Nanobody edits against an M48 family metallopeptidase from Bilophila wadsworthia

Target, M48 family metallopeptidase (possibly one domain of it): MRRQKKFLASDEKIGQSVVTGRSQLIQLRVDSDDPETVHKQLFLWYKTQIQKHIAYRLAELCPRIPWLAAVPTWRVRTMRRRWGSCTGSGVITLNTHLIKAPPQCLDYVLLHEIAHLQEHNHSQRYYAVLERLLPNWKAVRRELEAWSPLVLN
Starting binder, a nanobody of 126 residues: QVQLVESGGGLVQAGGSLRLSCAASGNLFDALEMGWYRQTPGSQRELVATILVEDGRFAGNTNYVDSVKGRFTISGDNAKNTVYLQMSSLKPEDTAVYYCNLDELGDDDSGDIDYWGQGTQVTVSS

Predicted starting complex, target first:
Amino acid sequence: MRRQKKFLASDEKIGQSVVTGRSQLIQLRVDSDDPETVHKQLFLWYKTQIQKHIAYRLAELCPRIPWLAAVPTWRVRTMRRRWGSCTGSGVITLNTHLIKAPPQCLDYVLLHEIAHLQEHNHSQRYYAVLERLLPNWKAVRRELEAWSPLVLN
Amino acid sequence: QVQLVESGGGLVQAGGSLRLSCAASGNLFDALEMGWYRQTPGSQRELVATILVEDGRFAGNTNYVDSVKGRFTISGDNAKNTVYLQMSSLKPEDTAVYYCNLDELGDDDSGDIDYWGQGTQVTVSS
């Protein structure tokens, strides 16, 4: 993980520590101290960070999935009830709130949604990929479930 | 709940054109994607074209099966919550029942919800 972005002391800023196992200070330069503008800029920063993480993890994971021909099309959305979903066309949607969860939870959600790109009734192939790429996936799943009440709802 | 109302199918000569419409009744705030699939007897439904939905509005992101690229165009009208499939340069191989689909984010205990129209026949004669 890279160090926090620098900011200028003479400008208004928002510093925020992301609650994870890795402390990270977020410092933003803002054009005004209007609370609505500040919230929008912070949201855009969170969205950008999770998009970078997803792109990086997919580049690492997808070549190691034998039946997957290419990195799937994906997007992020803030969701109240789910960490991810997969459409009929194979577009994967990931929750922006995943930036707040431990990093290994992202891999679990990505692998879970990628499994939907297989034809139905291939759950054994899904678990084979999980065991190989994320051997502690049961612990990761439990960790993600513990985060759900804190982030979703 | 969302209901899908399809229209625009029929019989057309090869090389001709048709436009399919699918109006969604209700809001699209939970919608992920709309589009068309097609099916011939004895086969599974095949994706034809889709358009993403973001924040209740049709996004510009579209997807097509290779066999229709350059001939079919999917688009949306946000004011009418309606998706269109403009089909041009039609071939006999395009003959099928065309189904409108809406893929919606479901409740956390049931997964995504698919809504389907009743289907409209497209027949392309040689």

Both chains are numbered sequentially from the first residue shown, so the nanobody numbers do not follow an antibody numbering scheme. Every structure and every binding outcome described here is the output of a structure prediction model, and none of it is measured.

The site on the target combines strands, which contribute W74, R75, R77, S85, C86, T87, V91 and T93, with loops that contribute T73, M79, R81, R82, W83, G88, S89 and L152. Its most striking feature is positive charge, from R75, R77, R81 and R82. Between and beside these arginines lie small polar residues and a few greasy ones.

The starting nanobody answers with acids. In CDR2, E54 forms salt bridges with the target's R75 and R77. In CDR3, D107 pairs with R81 and D112 with R82, while the side chain of D103 hydrogen-bonds to the backbone of G88. In CDR1, E33 hydrogen-bonds to T87 and S89, and L32 packs on T87. L52 in CDR2 packs on R75 and V91, and L105 in CDR3 packs on M79 and R82. The backbones of A31, L32 and V53 add hydrogen bonds to R75 and R77. Each variant below is made from the best design so far, called the baseline.

The first variant carries D109Q and D112N, both in CDR3. In the baseline, D109 has no steady contact with the target, and D112 forms its salt bridge with the target's R82. Predicted outcome of D109Q with D112N: the pair stabilizes the complex with the target. In the model, Q109 now hydrogen-bonds to the backbone of R81, and N112 hydrogen-bonds to R82 and to the backbone of C86. A likely reason is that uncharged amides still hydrogen-bond well, so the lost salt bridge is repaid. The two edits are not separated, and both enter the baseline.

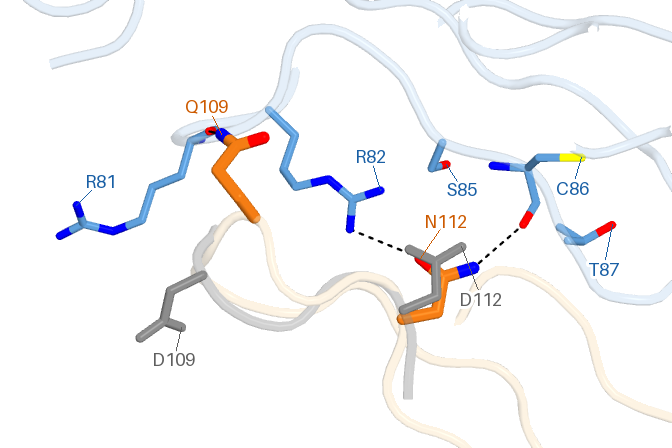
Close-up of D109Q and D112N, with the old side chains in gray, the new ones in orange and the target's R81, R82, S85, C86 and T87 in blue. Throughout, dashed lines are the polar contacts of just the one model drawn; the description keeps to bonds found in a majority of the models.

The next variant combines E54D in CDR2 with D103A in CDR3. E54 packs on the target's R75 and forms a salt bridge with it, and D103 hydrogen-bonds to the backbone of G88. E54D with D103A in the binder is predicted to leave binding to the target about as it is. Yet the contacts thin out: D54 only grazes R75 and R77, A103 has no steady contact, and F29 loses a backbone hydrogen bond to R77. The contacts do not explain why this costs so little. The baseline stays.

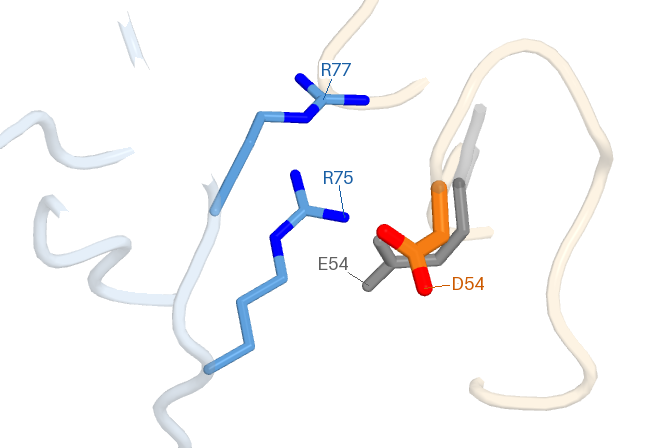
Close-up of E54D beside the target's R75 and R77.

Now consider E33T in CDR1 together with D107L in CDR3. E33 hydrogen-bonds to the target's T87 and S89, including the backbone of S89, and packs on T87. D107 makes only glancing contact with R81 in the current baseline. E33T with D107L, applied to this binder, yields a far looser binder of the target, by prediction. The model no longer settles on a placement, so there are no new contacts to read. The loss of the acid at 33 may matter most, since it has more contacts to lose, but this variant cannot prove it. Neither edit is kept.

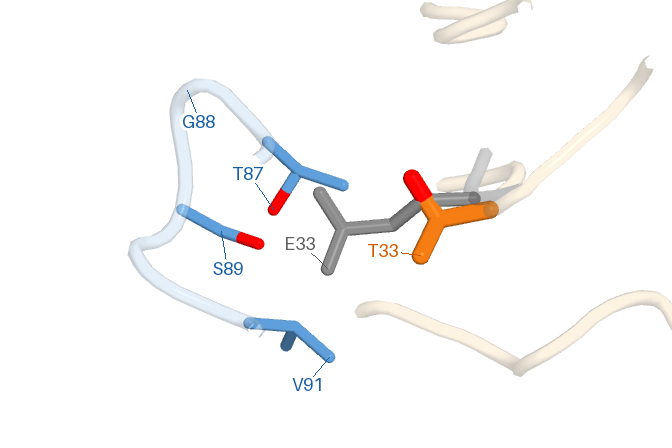
Close-up of E33T near the target's T87, G88, S89 and V91.

Another variant pairs L32Y in CDR1 with D103S in CDR3. The backbone of L32 hydrogen-bonds to the target's R75 while its side chain packs on R77 and T87, and D103 holds the backbone of G88. With L32Y and D103S in place, the binder is predicted to bind the target much worse. Again no trustworthy placement emerges. Tyrosine is larger than leucine and carries a polar group, so it may not fit the space L32 fills. D103A was tolerated alongside E54D, which points toward position 32 without settling the matter. The baseline is unchanged.

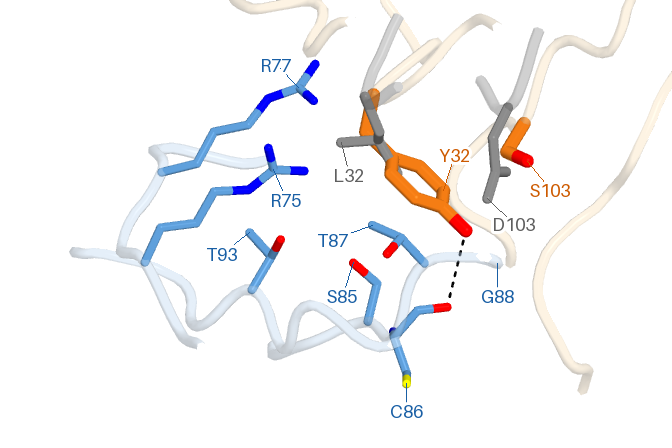
Close-up of L32Y and D103S with the target's R75, R77, S85, C86, T87, G88 and T93.

Position 32 is edited again, this time as L32R, alongside G111P in CDR3. L32 has the contacts just described, and the backbone of G111 hydrogen-bonds to the target's R82. Predicted outcome of L32R with G111P: the pair strongly destabilizes the complex with the target. The model finds no reliable placement here either. A plausible reason is that L32R puts a positive charge beside the target's R75 and R77, though G111P could also be to blame. Both edits are dropped.

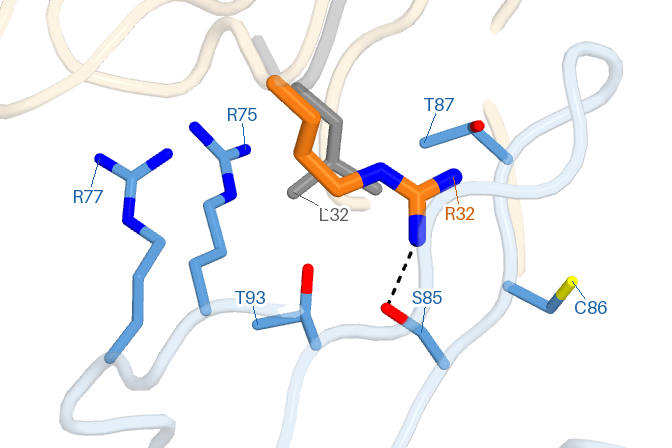
Close-up of L32R near the target's R75, R77, S85, C86, T87 and T93.

The next variant has a single edit, L52W in CDR2. L52 packs on the target's R75 and V91. L52W in the binder is predicted to strengthen binding to the target. W52 packs on the same two residues, probably with more effect because its aromatic side chain offers a larger surface. Around it, L32 now also packs on R75, E54 gains a salt bridge with R77, and D103 packs on T87. In exchange, F29 loses its backbone hydrogen bond to R77 and E33 loses the one to the backbone of S89. L52W joins the baseline.

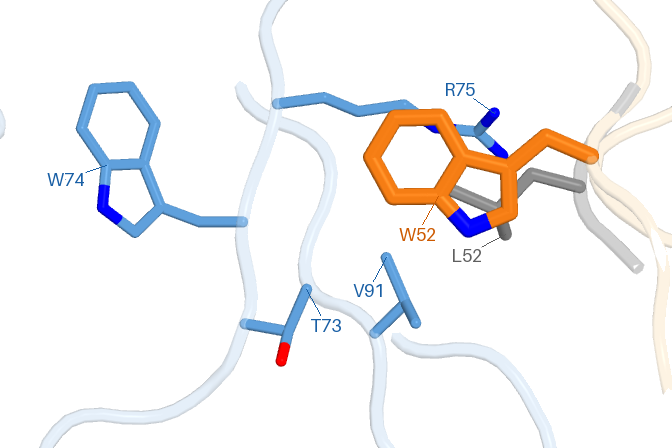
Close-up of L52W against the target's T73, W74, R75 and V91.

F29D swaps a large aromatic residue in CDR1 for an acid. In the new baseline, F29 makes only slight contact with the target's R77. F29D, applied to this binder, yields a binder predicted to be roughly equivalent to the baseline. D29 also does no more than brush R77. An acid near an arginine sounds attractive, but the model shows no firm contact between them, which probably explains the lack of gain. F29 stays.

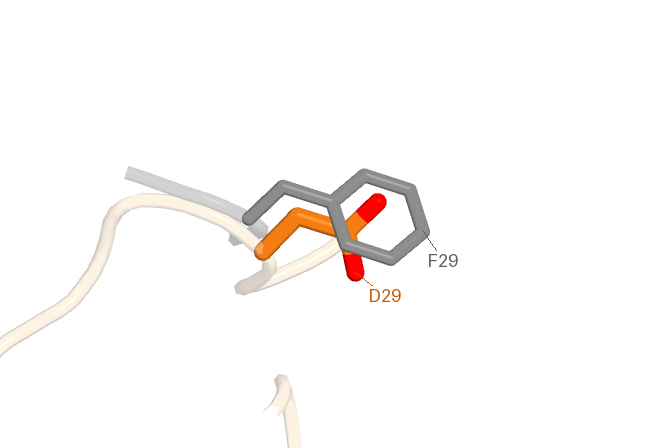
Close-up of F29D, with no target residue near enough to be drawn.

D103A now appears alone. D103 packs on the target's T87 and hydrogen-bonds to the backbone of G88. With D103A in place, the binder is predicted to bind the target about the same. A103 loses the hydrogen bond and barely reaches T87. It seems that this bond contributes little by itself, in line with the earlier variant that carried the same edit. The baseline keeps D103.

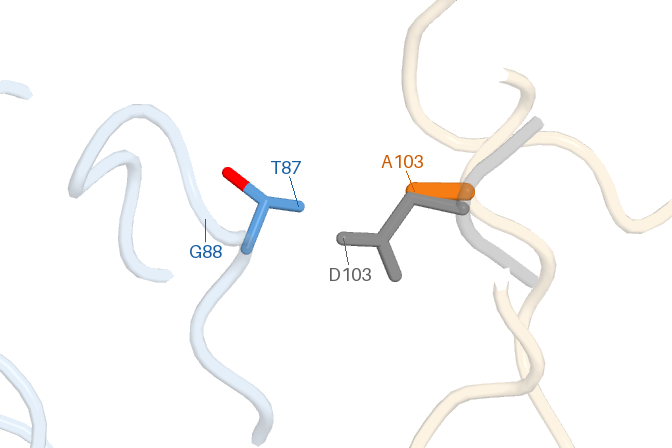
Close-up of D103A at the target's T87 and G88.

E33M tests position 33 by itself. E33 hydrogen-bonds to the target's T87 and S89 and packs on T87 and V91. Predicted outcome of E33M: it strongly destabilizes the complex with the target. No dependable placement remains. Methionine can fill space but lacks the carboxylate, so the likely loss is the hydrogen bonding to T87 and S89. E33 remains in the baseline.

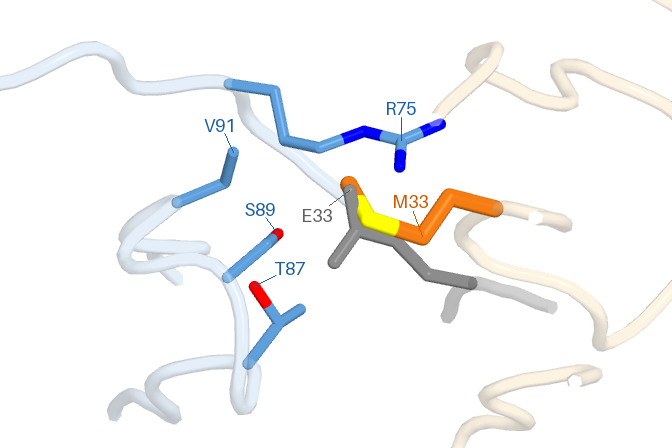
Close-up of E33M near the target's R75, T87, S89 and V91.

E104M and D114N, both in CDR3, come next. Neither E104 nor D114 has a steady contact with the target. E104M with D114N in the binder is predicted to strengthen binding to the target. M104 and N114 have no steady contact either, so the contacts do not explain the gain, and the variant does not show which edit matters. Both are carried forward.

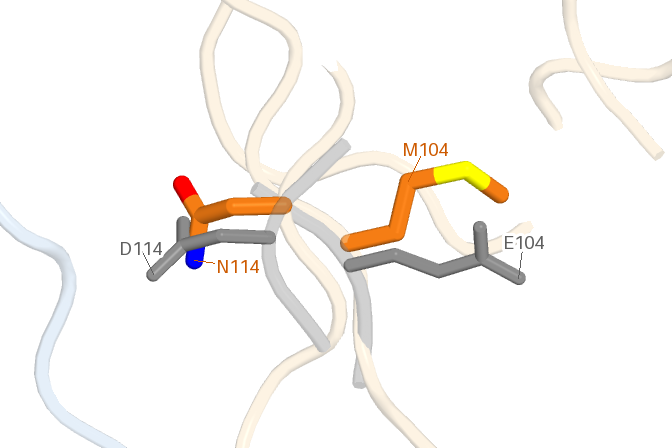
Close-up of E104M and D114N, with no target residue near enough to be drawn.

D108T changes an acid in CDR3 whose backbone, not its side chain, hydrogen-bonds to the target's R82. D108T, applied to this binder, yields a binder predicted to be about equivalent to the baseline. T108 keeps the backbone hydrogen bond, although Q109 loses its own to the backbone of R81. The side chain at 108 is probably of little importance, since the contact there comes from the backbone. D108 is retained.

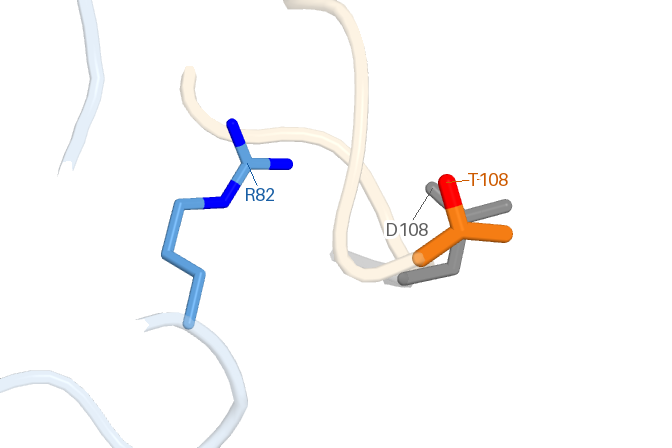
Close-up of D108T beside the target's R82.

The following variant joins D30A in CDR1 to G111L in CDR3. D30 barely meets the target's R77, while the backbone of G111 hydrogen-bonds to R82. With D30A and G111L in place, the binder is predicted to bind the target worse. A30 still grazes R77, but L111 loses the backbone hydrogen bond, and L105 no longer packs on R82. A likely reason is that leucine's bulk disturbs a spot where glycine fits, though D30A is not ruled out. Neither edit is adopted.

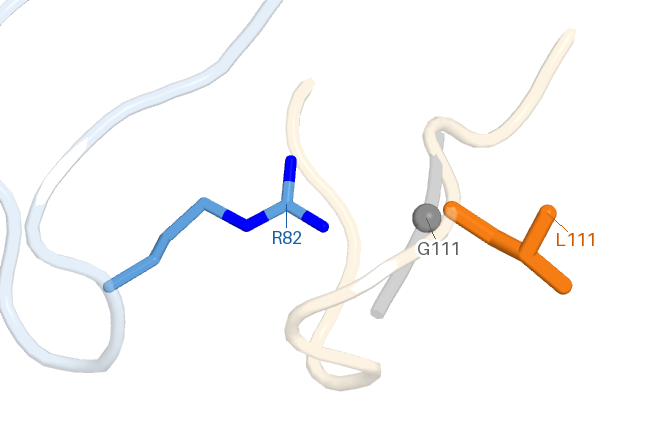
Close-up of G111L at the target's R82.

D108S returns to position 108, where the backbone of D108 hydrogen-bonds to the target's R82. Predicted outcome of D108S: it leaves the complex with the target more or less unchanged. S108 only skims R81 and R82, while the backbone of D107 gains a hydrogen bond to R81. One contact may stand in for the other, and the result agrees with D108T that the acid is not required. The baseline holds.

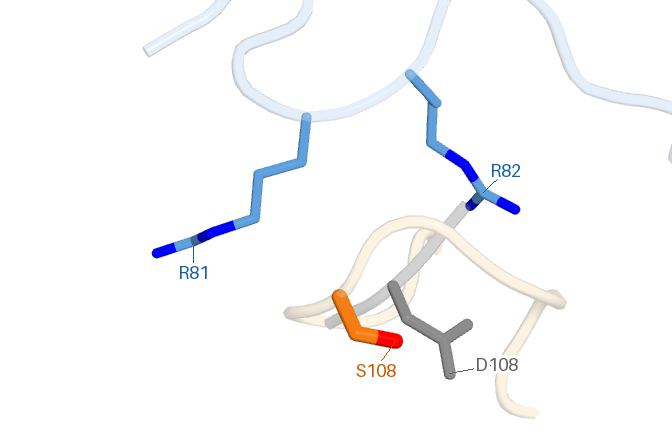
Close-up of D108S with the target's R81 and R82.

L105Y and G106E sit side by side in CDR3. L105 packs on the target's M79 and R82, and G106 only touches R82 lightly. L105Y with G106E in the binder is predicted to weaken binding to the target. Y105 still packs on M79 but not on R82. The backbone of E106 gains a hydrogen bond to R82 and D107 packs on R81, while Q109 loses its hydrogen bond to the backbone of R81. The bulkier pair probably shifts the loop, and the edits cannot be judged separately. Both are set aside.

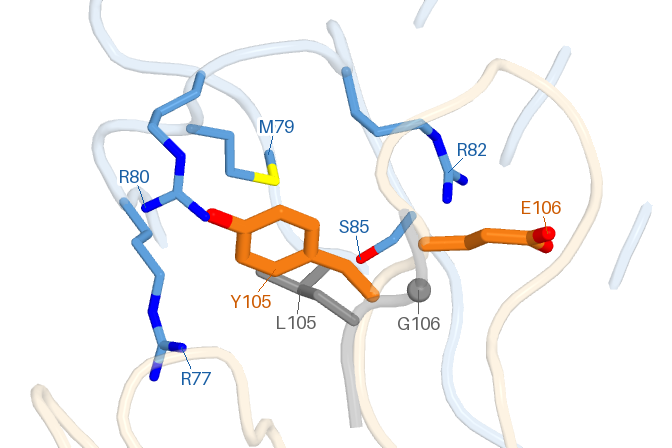
Close-up of L105Y and G106E with the target's R77, M79, R80, R82 and S85.

L32M and E33D make modest changes to two neighbors in CDR1. L32 packs on the target's R75 and T87, with its backbone hydrogen-bonded to R75. E33 hydrogen-bonds to T87 and S89 and packs on T87 and V91. L32M with E33D, applied to this binder, yields a looser binder of the target, by prediction. M32 keeps the backbone bond and packs on R77, T87 and T93. D33 keeps S89 but loses the hydrogen bond to T87, perhaps because aspartate is shorter. Nearby, E54 loses both salt bridges and V53 its backbone bond to R75, while N112 gains a hydrogen bond to S85. The baseline stands.

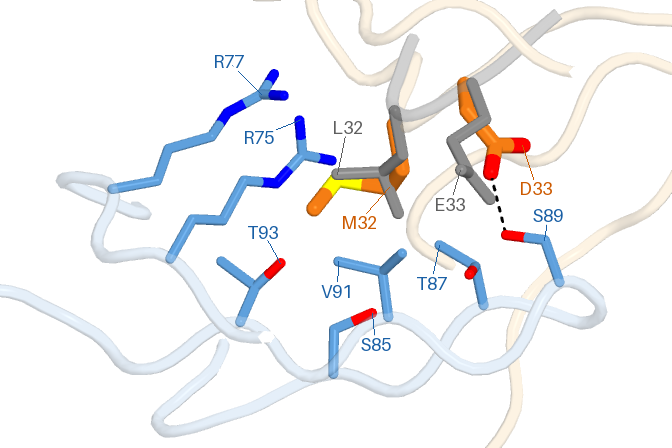
Close-up of L32M and E33D with the target's R75, R77, S85, T87, S89, V91 and T93.

D103I puts a greasy, branched side chain where D103 packs on the target's T87 and hydrogen-bonds to the backbone of G88. With D103I in place, the binder is predicted to bind the target much worse. I103 still packs on T87, but E33 leaves V91, L105 leaves R82, and Q109 loses the backbone of R81. Since D103A gives up the same hydrogen bond at little cost, the bulk of isoleucine is the likelier problem. D103 stays.

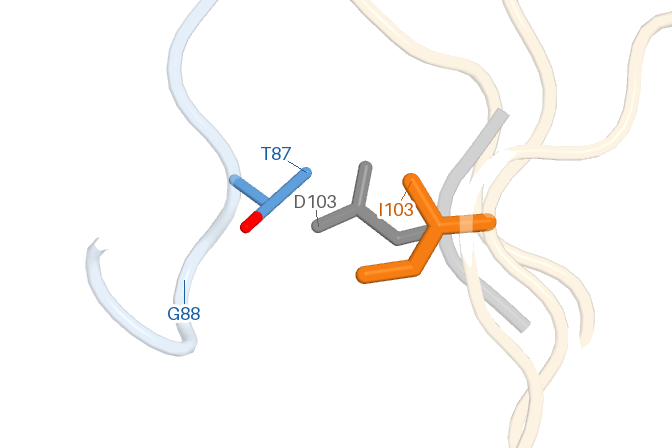
Close-up of D103I at the target's T87 and G88.

T50S trims a small CDR2 residue that barely meets the target's S89. Predicted outcome of T50S: it leaves the complex with the target essentially unchanged. S50 touches S89 just as lightly. Both side chains are small and polar, so there is little to gain or lose. T50 is kept.

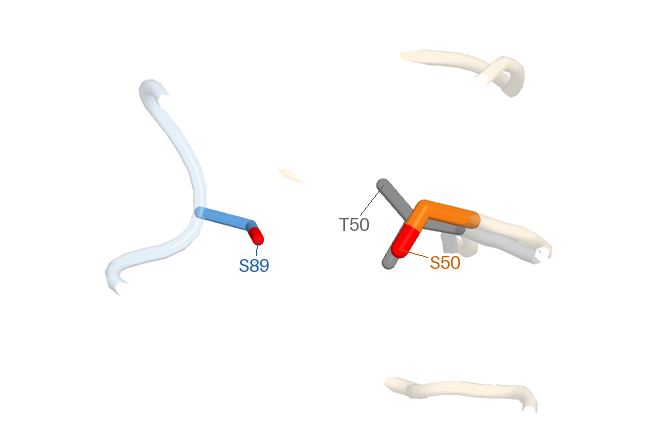
Close-up of T50S beside the target's S89.

W52L restores the original leucine in CDR2. W52 packs on the target's T73, R75 and V91. W52L in the binder is predicted to weaken binding to the target. L52 still packs on R75 and V91 but loses T73, and nearby L32 leaves R75 and E33 leaves V91. The smaller side chain probably supports less of this patch, which matches the effect of L52W in the other direction. W52 is kept.

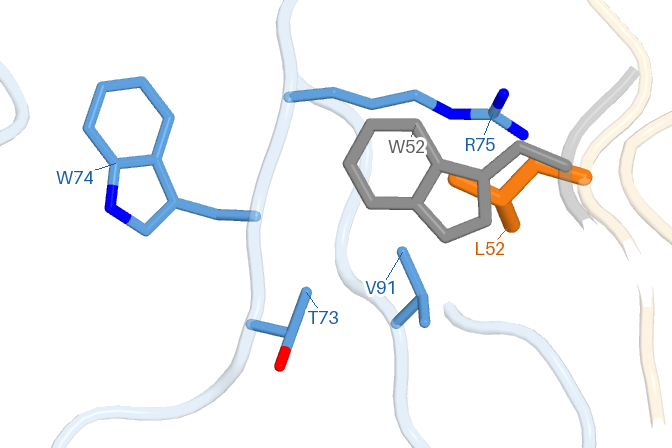
Close-up of W52L with the target's T73, W74, R75 and V91.

The overall best is therefore the baseline carrying L52W, E104M, D109Q, D112N and D114N. It is predicted to bind far better than the starting nanobody, in a confidently modelled pose.

Final binder: QVQLVESGGGLVQAGGSLRLSCAASGNLFDALEMGWYRQTPGSQRELVATIWVEDGRFAGNTNYVDSVKGRFTISGDNAKNTVYLQMSSLKPEDTAVYYCNLDMLGDDQSGNINYWGQGTQVTVSS

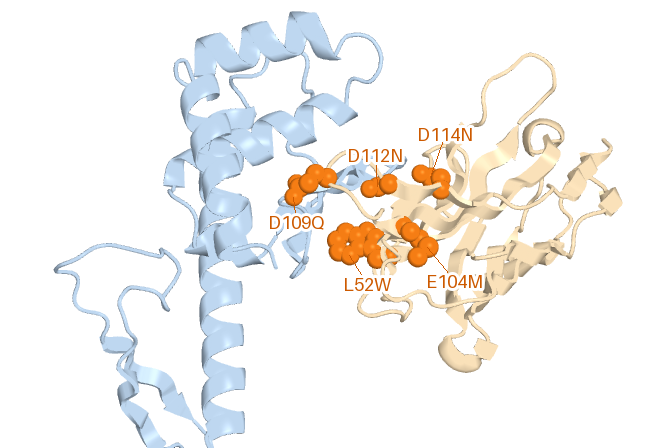
The whole final complex, with the target in pale blue, the binder in pale orange and the side chains that differ from the start as orange spheres.

What does this target want from a binder? The predictions favor a glutamate at 33, facing T87 and S89. Methionine alone fails there, and threonine and aspartate fail in combination with other edits. They favor a large aromatic at 52 against T73, R75 and V91, the one gain tied to a single edit and supported by its reversal. Leucine at 32 looks best among those tried, and a positive charge there, near the target's arginines, is a poor bet, although each replacement came with a second edit.

In CDR3, position 103 accepts aspartate or alanine but not bulky isoleucine. Leucine at 105 and glycines at 106 and 111 are worth keeping, with the caution that their edits were never tested alone. Amides at 109 and 112 suit the stretch from R81 to C86 as a pair, so more acid is not always better, even beside arginines. Positions 29, 50 and 108 tolerate the changes tried. At 54 an acid suits R75 and R77, but the need for glutamate over aspartate is unproven. The benefit of M104 and N114 remains unexplained, a reminder that contacts alone do not account for every prediction.